Q: The target is a hexapeptide-repeat transferase from Sphingomonadales, possibly just one domain of it, and the binder is an antibody Fv.

Target: MRQRLAEAVQRLRWYRFHLSGYDIHPSCELERGLNLDRYHPQGIHVGAHTILTSRVTILSHKLIPRRSLGRYDGEKVHTYIGEWCVIGIGAVVMGGVRIGDQCVIGSGAVVTKDVPSRSIVAGNPARIVRENIEMEGIRL

Starting design: VH: EVQLVQSGAEVKKPGSSVKVSCKASGYFDDDELFHWVRQAPGQGLEWIGEIFAFIGMAKYNQKFKDRATLTVDKSTSTAYMELSSLRSEDTAVYYCARLNVSFPPRALDVWGQGTLVTVSS VL: DIQMTQSPSSVSASVGDRVTITCKASQSIDDLLAWYQQKPGKSPKLLIYKANKLQSGVPSRFSDSGSGTDFTLTISSLQPEDFATYFCQQLSDNVYTFGGGTKVEIK

Structure prediction before any mutation:
């Protein structure tokens, strides 16, 4: 009963993101409090079996100061997270970043640069802590 | 391999309703998105809506939202599209299709054979 | 809603010809476009998705170029089985608008 209800809530959450234009695979686990870029939902791409844990932020635009014009412009970019990734609680993925498959993003990390597949990154700004990991059986 | 098989052609009078079925066979799971698209004779394709089979929630093209109803019977893997208050301009071939949810773009990669609905007095 | 304008509405061509079909979106759709082929009396068939990726089993003579608002489907050497109507579809929003279609006919 509770497992089926939890699955239904997860699928409802996914569908609401789908209707808003986010490109997230339905097999993803989506925890609460996600801050997905509302300016450019179509620019967020998340591959199969990836877990977006609580309060994760993913951006898909950049602010460009136009000081001579007295304003900021929004540049729409595309942000990619691969398959079988774990994005830790409260992590931030900056606009235009490409994260490969089977990556672990540490809780609270701020990802400002591309992350190669099979990497663990952590910190602000995030740095590679381990390379060439195997997600099968890894303890997180 | 997934196949979509639709119900047979229908002839309807103006003001009535039609319900078209679309049965999925082969390897099909509850995470599928069924789409409905129609094509009037000699015309292009027009999107009607989508339904997420897992939860039975649908999204409609604004043009059809007051007349179209999408449902799914998960026990038989069958999607349904009902269109009410039929008019002569609703004469078309009605297609169901699967939205491929693999990494983008999301596209309609499996189509039913189509169901001709003719609305005439 | 995003409007998709497809041109030409028809084209007459011979086997072996290079055929070019264009599709224009009323606003940027990035690369979120699909192309479909429809033969008379048949349902549509997916050819290209994400504006440059061939669906499995689609011959390599089919290609796509463009991004943003302007897209082109090219058939490099037309074959007898390619005489059909071709549709583009934008996938950038959840309304899934189609182009009006281009009929490729025997000259």
């Amino acid at each position: 009963m509770r497992q089926r209800l939890a699955e239904a809530v997860q699928r409802l959450r996914w569908y609401r993101f789908h209707l808003s234009g986010y490109d997230i695979h339905p097999s993803c686990e989506l925890e609460r409090g996600l801050n997905l870029d509302r300016y450019h939902p179509q620019g967020i791409h998340v591959g199969a079996h990836t877990i977006l844990t609580s309060r994760v932020t993913i951006l898909s635009h950049k602010l460009i100061p136009r000081r001579s014009l007295g304003r900021y412009d929004g540049e729409k970019v595309h942000t990619y997270i691969g398959e079988w990734c774990v994005i830790g609680i409260g992590a931030v993925v900056m606009g235009g970043v490409r994260i490969g498959d089977q990556c672990v993003i540490g809780s609270g990390a701020v990802v400002t640069k591309d992350v190669p597949s099979r990497s663990i990154v952590a910190g602000n700004p995030a740095r590679i802590v381990r390379e060439n990991i195997e997600m099968e059986g890894i303890r997180l | 391999e997934v196949q979509l098989v639709q119900s047979g052609a229908e002839v309807k009078k103006p003001g009535s309703s039609v319900k078209v079925s679309c049965k999925a066979s082969g390897y099909f799971d509850d995470d599928e998105l069924f789409h409905w698209v129609r094509q009037a004779p000699g015309q292009g394709l027009e999107w009607i809506g989508e339904i997420f089979a897992f939860i039975g929630m649908a999204k409609y093209n604004q043009k059809f939202k007051d007349r179209a109803t999408l449902t799914v019977d998960k026990s038989t893997s069958t999607a349904y599209m009902e269109l009410s208050s039929l008019r002569s301009e609703d004469t078309a071939v009605y297609y169901c299709a699967r939205l491929n949810v693999s990494f983008p773009p999301r596209a309609l990669d499996v189509w039913g054979q189509g169901t001709l609905v003719t609305v005439s007095s | 809603d995003i409007q998709m304008t497809q041109s030409p509405s028809s084209v007459s061509a011979s086997v072996g010809d290079r055929v070019t079909i264009t599709c224009k979106a009323s606003q940027s759709i990035d690369d979120l476009l699909a192309w479909y082929q429809q033969k008379p009396g048949k349902s549509p068939k997916l050819l290209i998705y994400k504006a440059n990726k061939l669906q499995s089993g689609v011959p390599s003579r089919f290609s796509d170029s463009g991004s943003g608002t302007d897209f082109t489907l090219t058939i490099s050497s037309l074959q007898p089985e390619d005489f059909a109507t071709y549709f583009c579809q934008q996938l950038s929003d959840n309304v899934y608008t189609f182009g009006g279609g281009t009929k490729v006919e025997i000259k």

Where is the site?

A: It combines a helical face, including R11, L12, W14, Y15, H18 and L19, with nearby target residues such as D23, P26, H40 and Q42. Binder residues are labelled heavy or light and numbered sequentially along each chain. All structures and binding effects here are computed predictions, not measurements.

Q: With the starting design as the baseline, what about F to Y at heavy position 52 and R to Y at heavy position 106?

A: Heavy F52 rests against target R11, W14 and Y15. Heavy R106 forms a salt bridge with target D23 and a hydrogen bond to the I24 backbone. The modelled interface deteriorates sharply. No reliable pose emerges; losing the charge pair may matter, but this candidate cannot separate the edits.

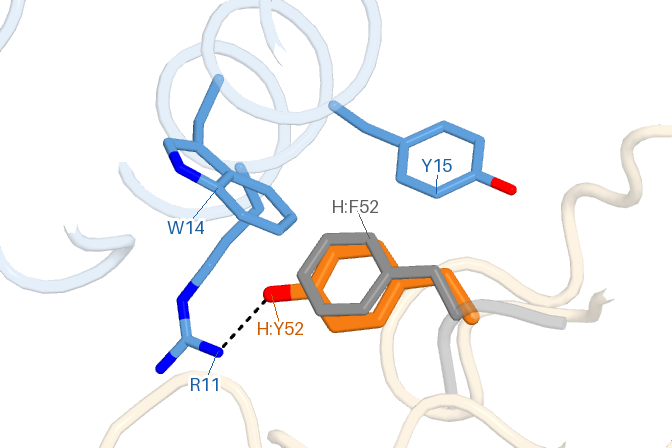
F to Y at heavy position 52, with the old side chain gray, the new one orange, and target R11, W14 and Y15 blue. The close-ups each come from a single predicted structure, whose polar contacts are dashed; the discussion ignores those that don't recur across predictions.

Q: And F to T at heavy position 103 with R to H at heavy position 106?

A: Heavy F103 has no steady contact, while heavy R106 pairs with target D23. This candidate is expected to be a far weaker binder. Its placement is uncertain, but histidine, shorter and mostly neutral, probably replaces arginine poorly.

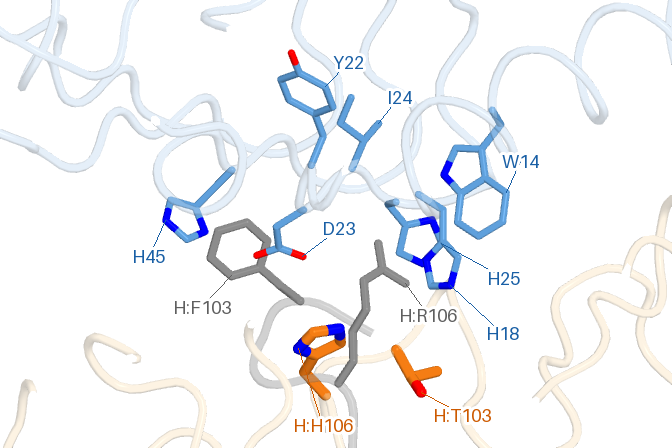
Heavy F to T at 103 and R to H at 106, overlaid on the earlier pose near target Y22, D23, I24 and H45.

Q: What does N to D at light position 94 do?

A: Light N94 hydrogen-bonds to the backbone of target L19. The edit is expected to hurt badly. There is no dependable pose to inspect, though a negative charge beside a backbone carbonyl could be unfavorable.

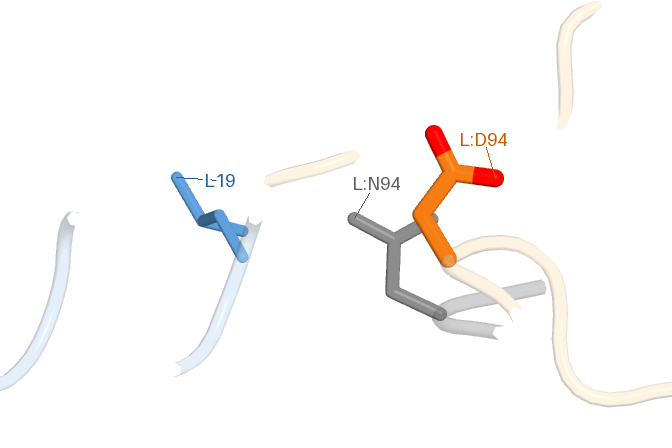
N to D at light position 94, beside target L19.

Q: How about E to K at heavy position 50 with D to N at light position 30?

A: Heavy E50 hydrogen-bonds to target H18, and light D30 to target H40 and H78. The modelled interface deteriorates greatly, leaving the pose unsettled. These histidines may prefer acidic partners, although neither edit can be blamed alone.

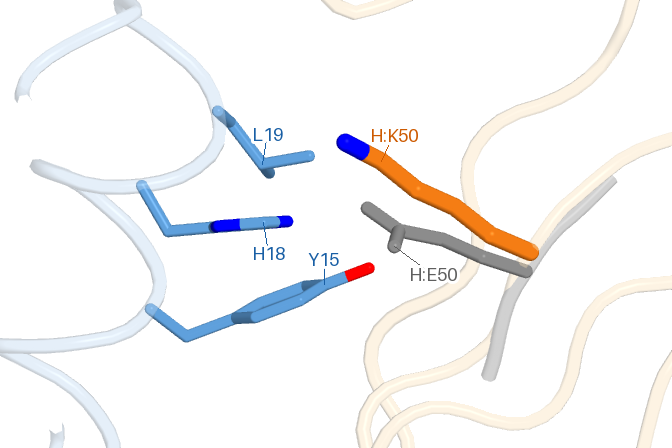
E to K at heavy position 50, overlaid on the earlier pose with target Y15, H18 and L19.

Q: What about I to L at heavy position 55 with R to S at heavy position 106?

A: Heavy I55 lies against target L12 and Y15, and heavy R106 holds target D23 and I24. A much weaker binder is expected, with no trustworthy placement. Serine, like tyrosine and histidine, gives up arginine's reach and dependable charge, which casts suspicion on that loss without isolating it.

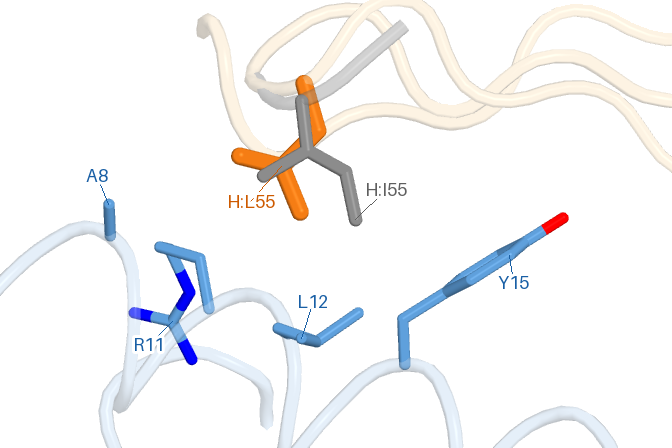
I to L at heavy position 55, near target A8, R11, L12 and Y15.

Q: And L to S at heavy position 33 with I to N at heavy position 55?

A: Heavy L33 touches target W14, Y15 and H18, while heavy I55 covers target L12 and Y15. Together the edits are expected to hurt severely. The new contacts are unresolved, but polar side chains plausibly suit this hydrophobic face poorly.

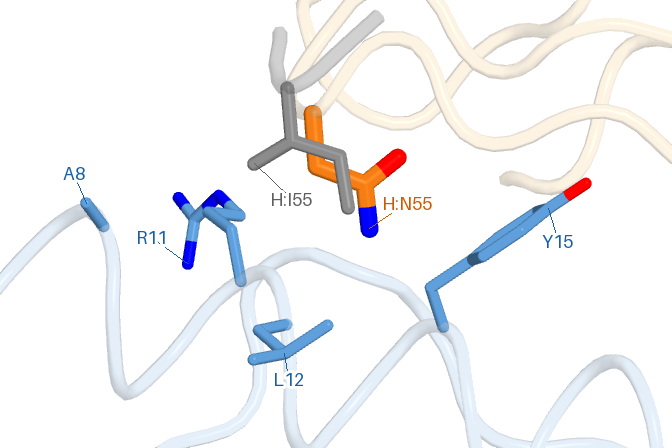
I to N at heavy position 55, overlaid on the earlier pose with target A8, R11, L12 and Y15.

Q: What happens with I to L at heavy position 55 and M to L at heavy position 57?

A: Both old residues contact target L12 and Y15. The modelled interface improves, and this candidate becomes the baseline. Heavy L55 now meets target R11 and L12, and heavy L57 meets Y15. Elsewhere, heavy E50 settles against target H18, light K50 hydrogen-bonds to target Y80, and heavy L33 loses target Y15. The leucine pair may fit the helix better while keeping it covered with nonpolar groups.

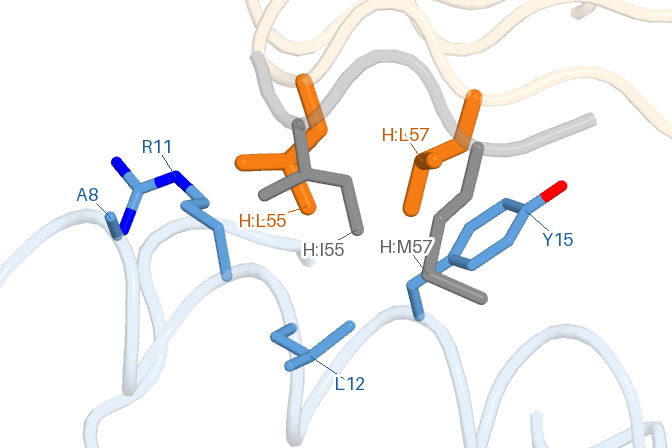
Heavy I to L at 55 and M to L at 57, with target A8, R11, L12 and Y15.

Q: What about N to V at light position 94?

A: Light N94 still bonds to the target L19 backbone. Predicted binding is essentially unchanged, so the baseline stays. Valine only grazes L19, while heavy E50 and light S92 rearrange their contacts. The backbone bond thus seems dispensable, suggesting that aspartate's problem is its charge.

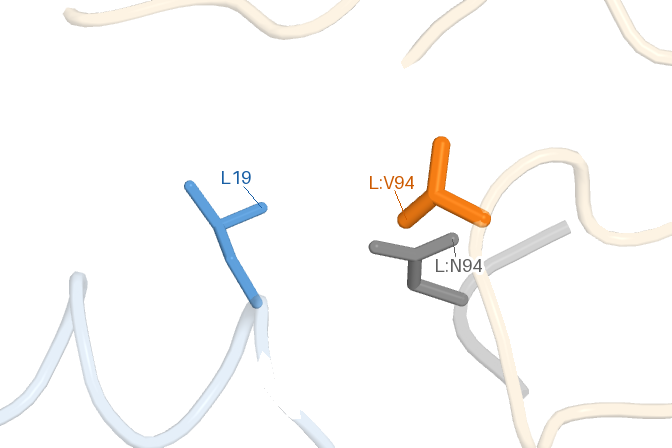
N to V at light position 94, next to target L19.

Q: And D to G at heavy position 31 with F to I at heavy position 52?

A: Heavy D31 forms a salt bridge with target R11 and touches P26; heavy F52 contacts target R11, W14 and Y15. This candidate is expected to be a far weaker binder. No pose is convincing, so the cause could be the lost charge, the lost aromatic ring, or both.

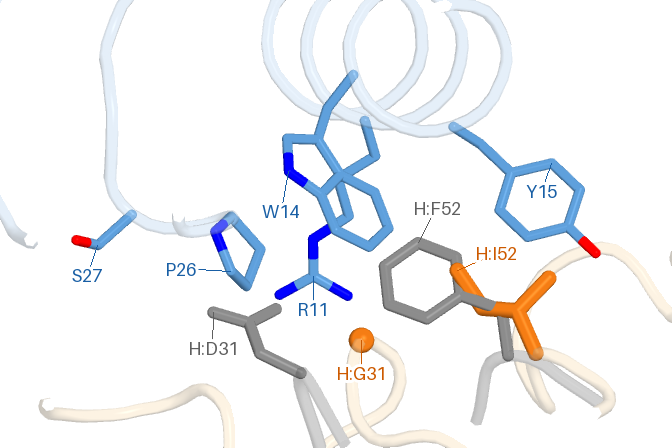
Heavy D to G at 31 and F to I at 52, with target R11, W14, Y15 and P26.

Q: What does S to Y at light position 92 do?

A: Light S92 hydrogen-bonds through its backbone to target Q42. The edit is expected to help and joins the baseline. Tyrosine keeps that bond, lies against Q42, and adds hydrogen bonds to target Q42 and K76. Heavy V101 gains contact with target W14, while heavy E50 and F103 lose some packing. The larger side chain probably reaches surface that serine cannot.

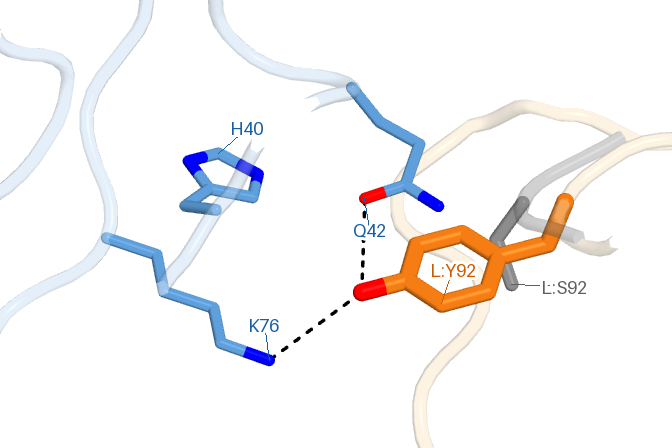
S to Y at light position 92, with target H40, Q42 and K76.

Q: How about L to W at heavy position 33 with Y to L at light position 92?

A: Heavy L33 here touches target Y15 and H18, and light Y92 engages target Q42 and K76. The modelled interface deteriorates drastically, with no clear pose. Tryptophan may crowd the helix, and leucine cannot make tyrosine's side-chain hydrogen bonds.

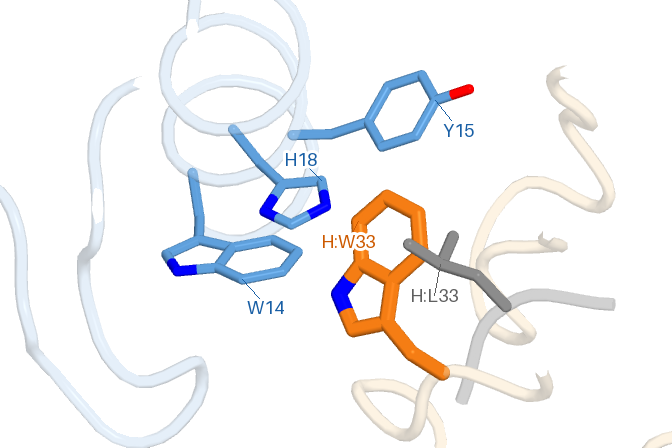
L to W at heavy position 33, with target W14, Y15 and H18.

Q: And N to G at light position 52?

A: Light N52 has no consistent target contact. The edit is expected to hurt, so it is dropped. Glycine makes no steady contact either; heavy V101 loses target W14 and heavy F103 gains target Y80. These contacts do not clearly explain the result.

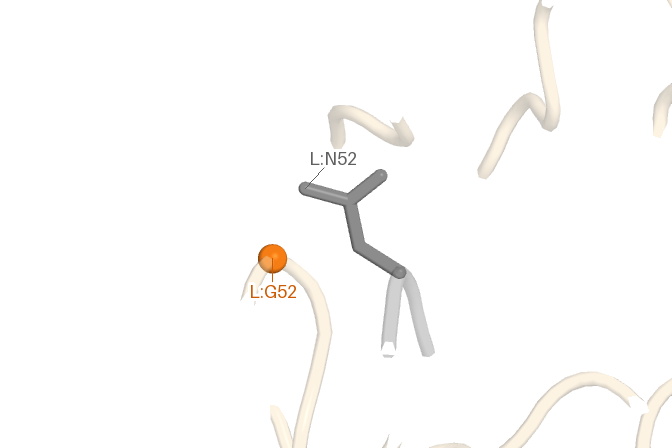
N to G at light position 52, with no target residue close enough to draw.

Q: What about D to E at light position 30 with K to N at light position 53?

A: Light D30 touches and hydrogen-bonds to target H40, while light K53 has no steady partner on the target. This candidate is expected to be a stronger binder and becomes the baseline. Light E30 keeps the same contacts, light N53 gains none, and light Y92 loses its bond to target K76. The contacts leave the gain unexplained, and neither edit can take sole credit.

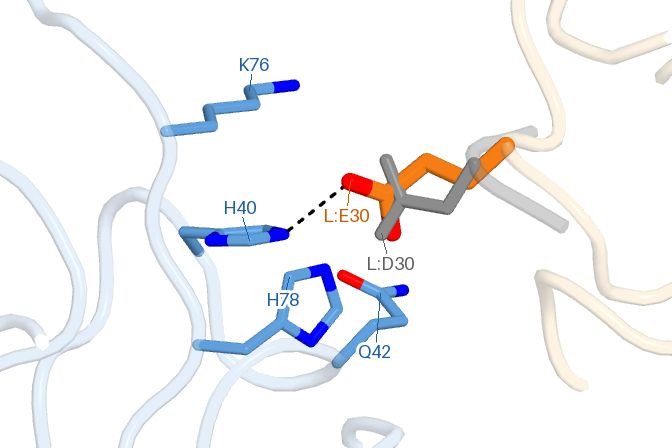
D to E at light position 30, with target H40, Q42, K76 and H78.

Q: And F to Y at heavy position 52 with A to T at heavy position 58?

A: Heavy F52 sits against target R11, W14 and Y15, and heavy A58 just brushes Y15. The modelled interface holds about level, and the baseline stays. Tyrosine keeps the ring contacts and adds a hydrogen bond to target R11, while threonine remains marginal. Either ring seems acceptable, which points toward the loss of heavy R106 in the earlier tyrosine pair, though the backgrounds differ.

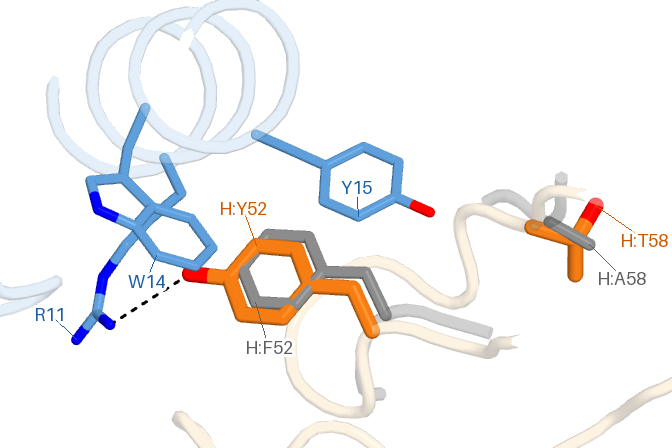
Heavy F to Y at 52 and A to T at 58, with target R11, W14 and Y15.

Q: Which design comes out best overall?

A: The one carrying heavy L55 and L57 with light E30, N53 and Y92. It is expected to be a far stronger binder than the start, and its interface is confidently predicted.

Final design: VH: EVQLVQSGAEVKKPGSSVKVSCKASGYFDDDELFHWVRQAPGQGLEWIGEIFAFLGLAKYNQKFKDRATLTVDKSTSTAYMELSSLRSEDTAVYYCARLNVSFPPRALDVWGQGTLVTVSS VL: DIQMTQSPSSVSASVGDRVTITCKASQSIEDLLAWYQQKPGKSPKLLIYKANNLQSGVPSRFSDSGSGTDFTLTISSLQPEDFATYFCQQLYDNVYTFGGGTKVEIK

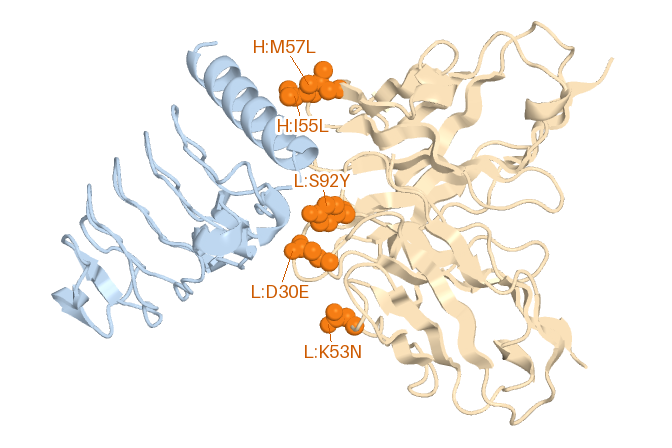
The final complex, with the target pale blue, the binder pale orange, and side chains that differ from the start as orange spheres.

Q: What does this target want from a binder?

A: The predictions favor hydrophobic cover for the target helix around L12, W14 and Y15: leucines at heavy 33, 55 and 57, and an aromatic ring at heavy 52. Around that patch they favor acidic residues, with heavy 31 facing target R11, heavy 50 facing H18 and light 30 facing H40. Tyrosine at light 92 suits target Q42. Arginine at heavy 106 seems worth keeping, although in the final model it bonds to the target Y22 backbone instead of pairing with D23.

The predictions disfavor aspartate at light 94 and glycine at light 52. Less certainly, because the evidence comes from paired edits, they disfavor polar residues at heavy 33 and 55, tryptophan at heavy 33, and removing or reversing the charges around the hydrophobic patch.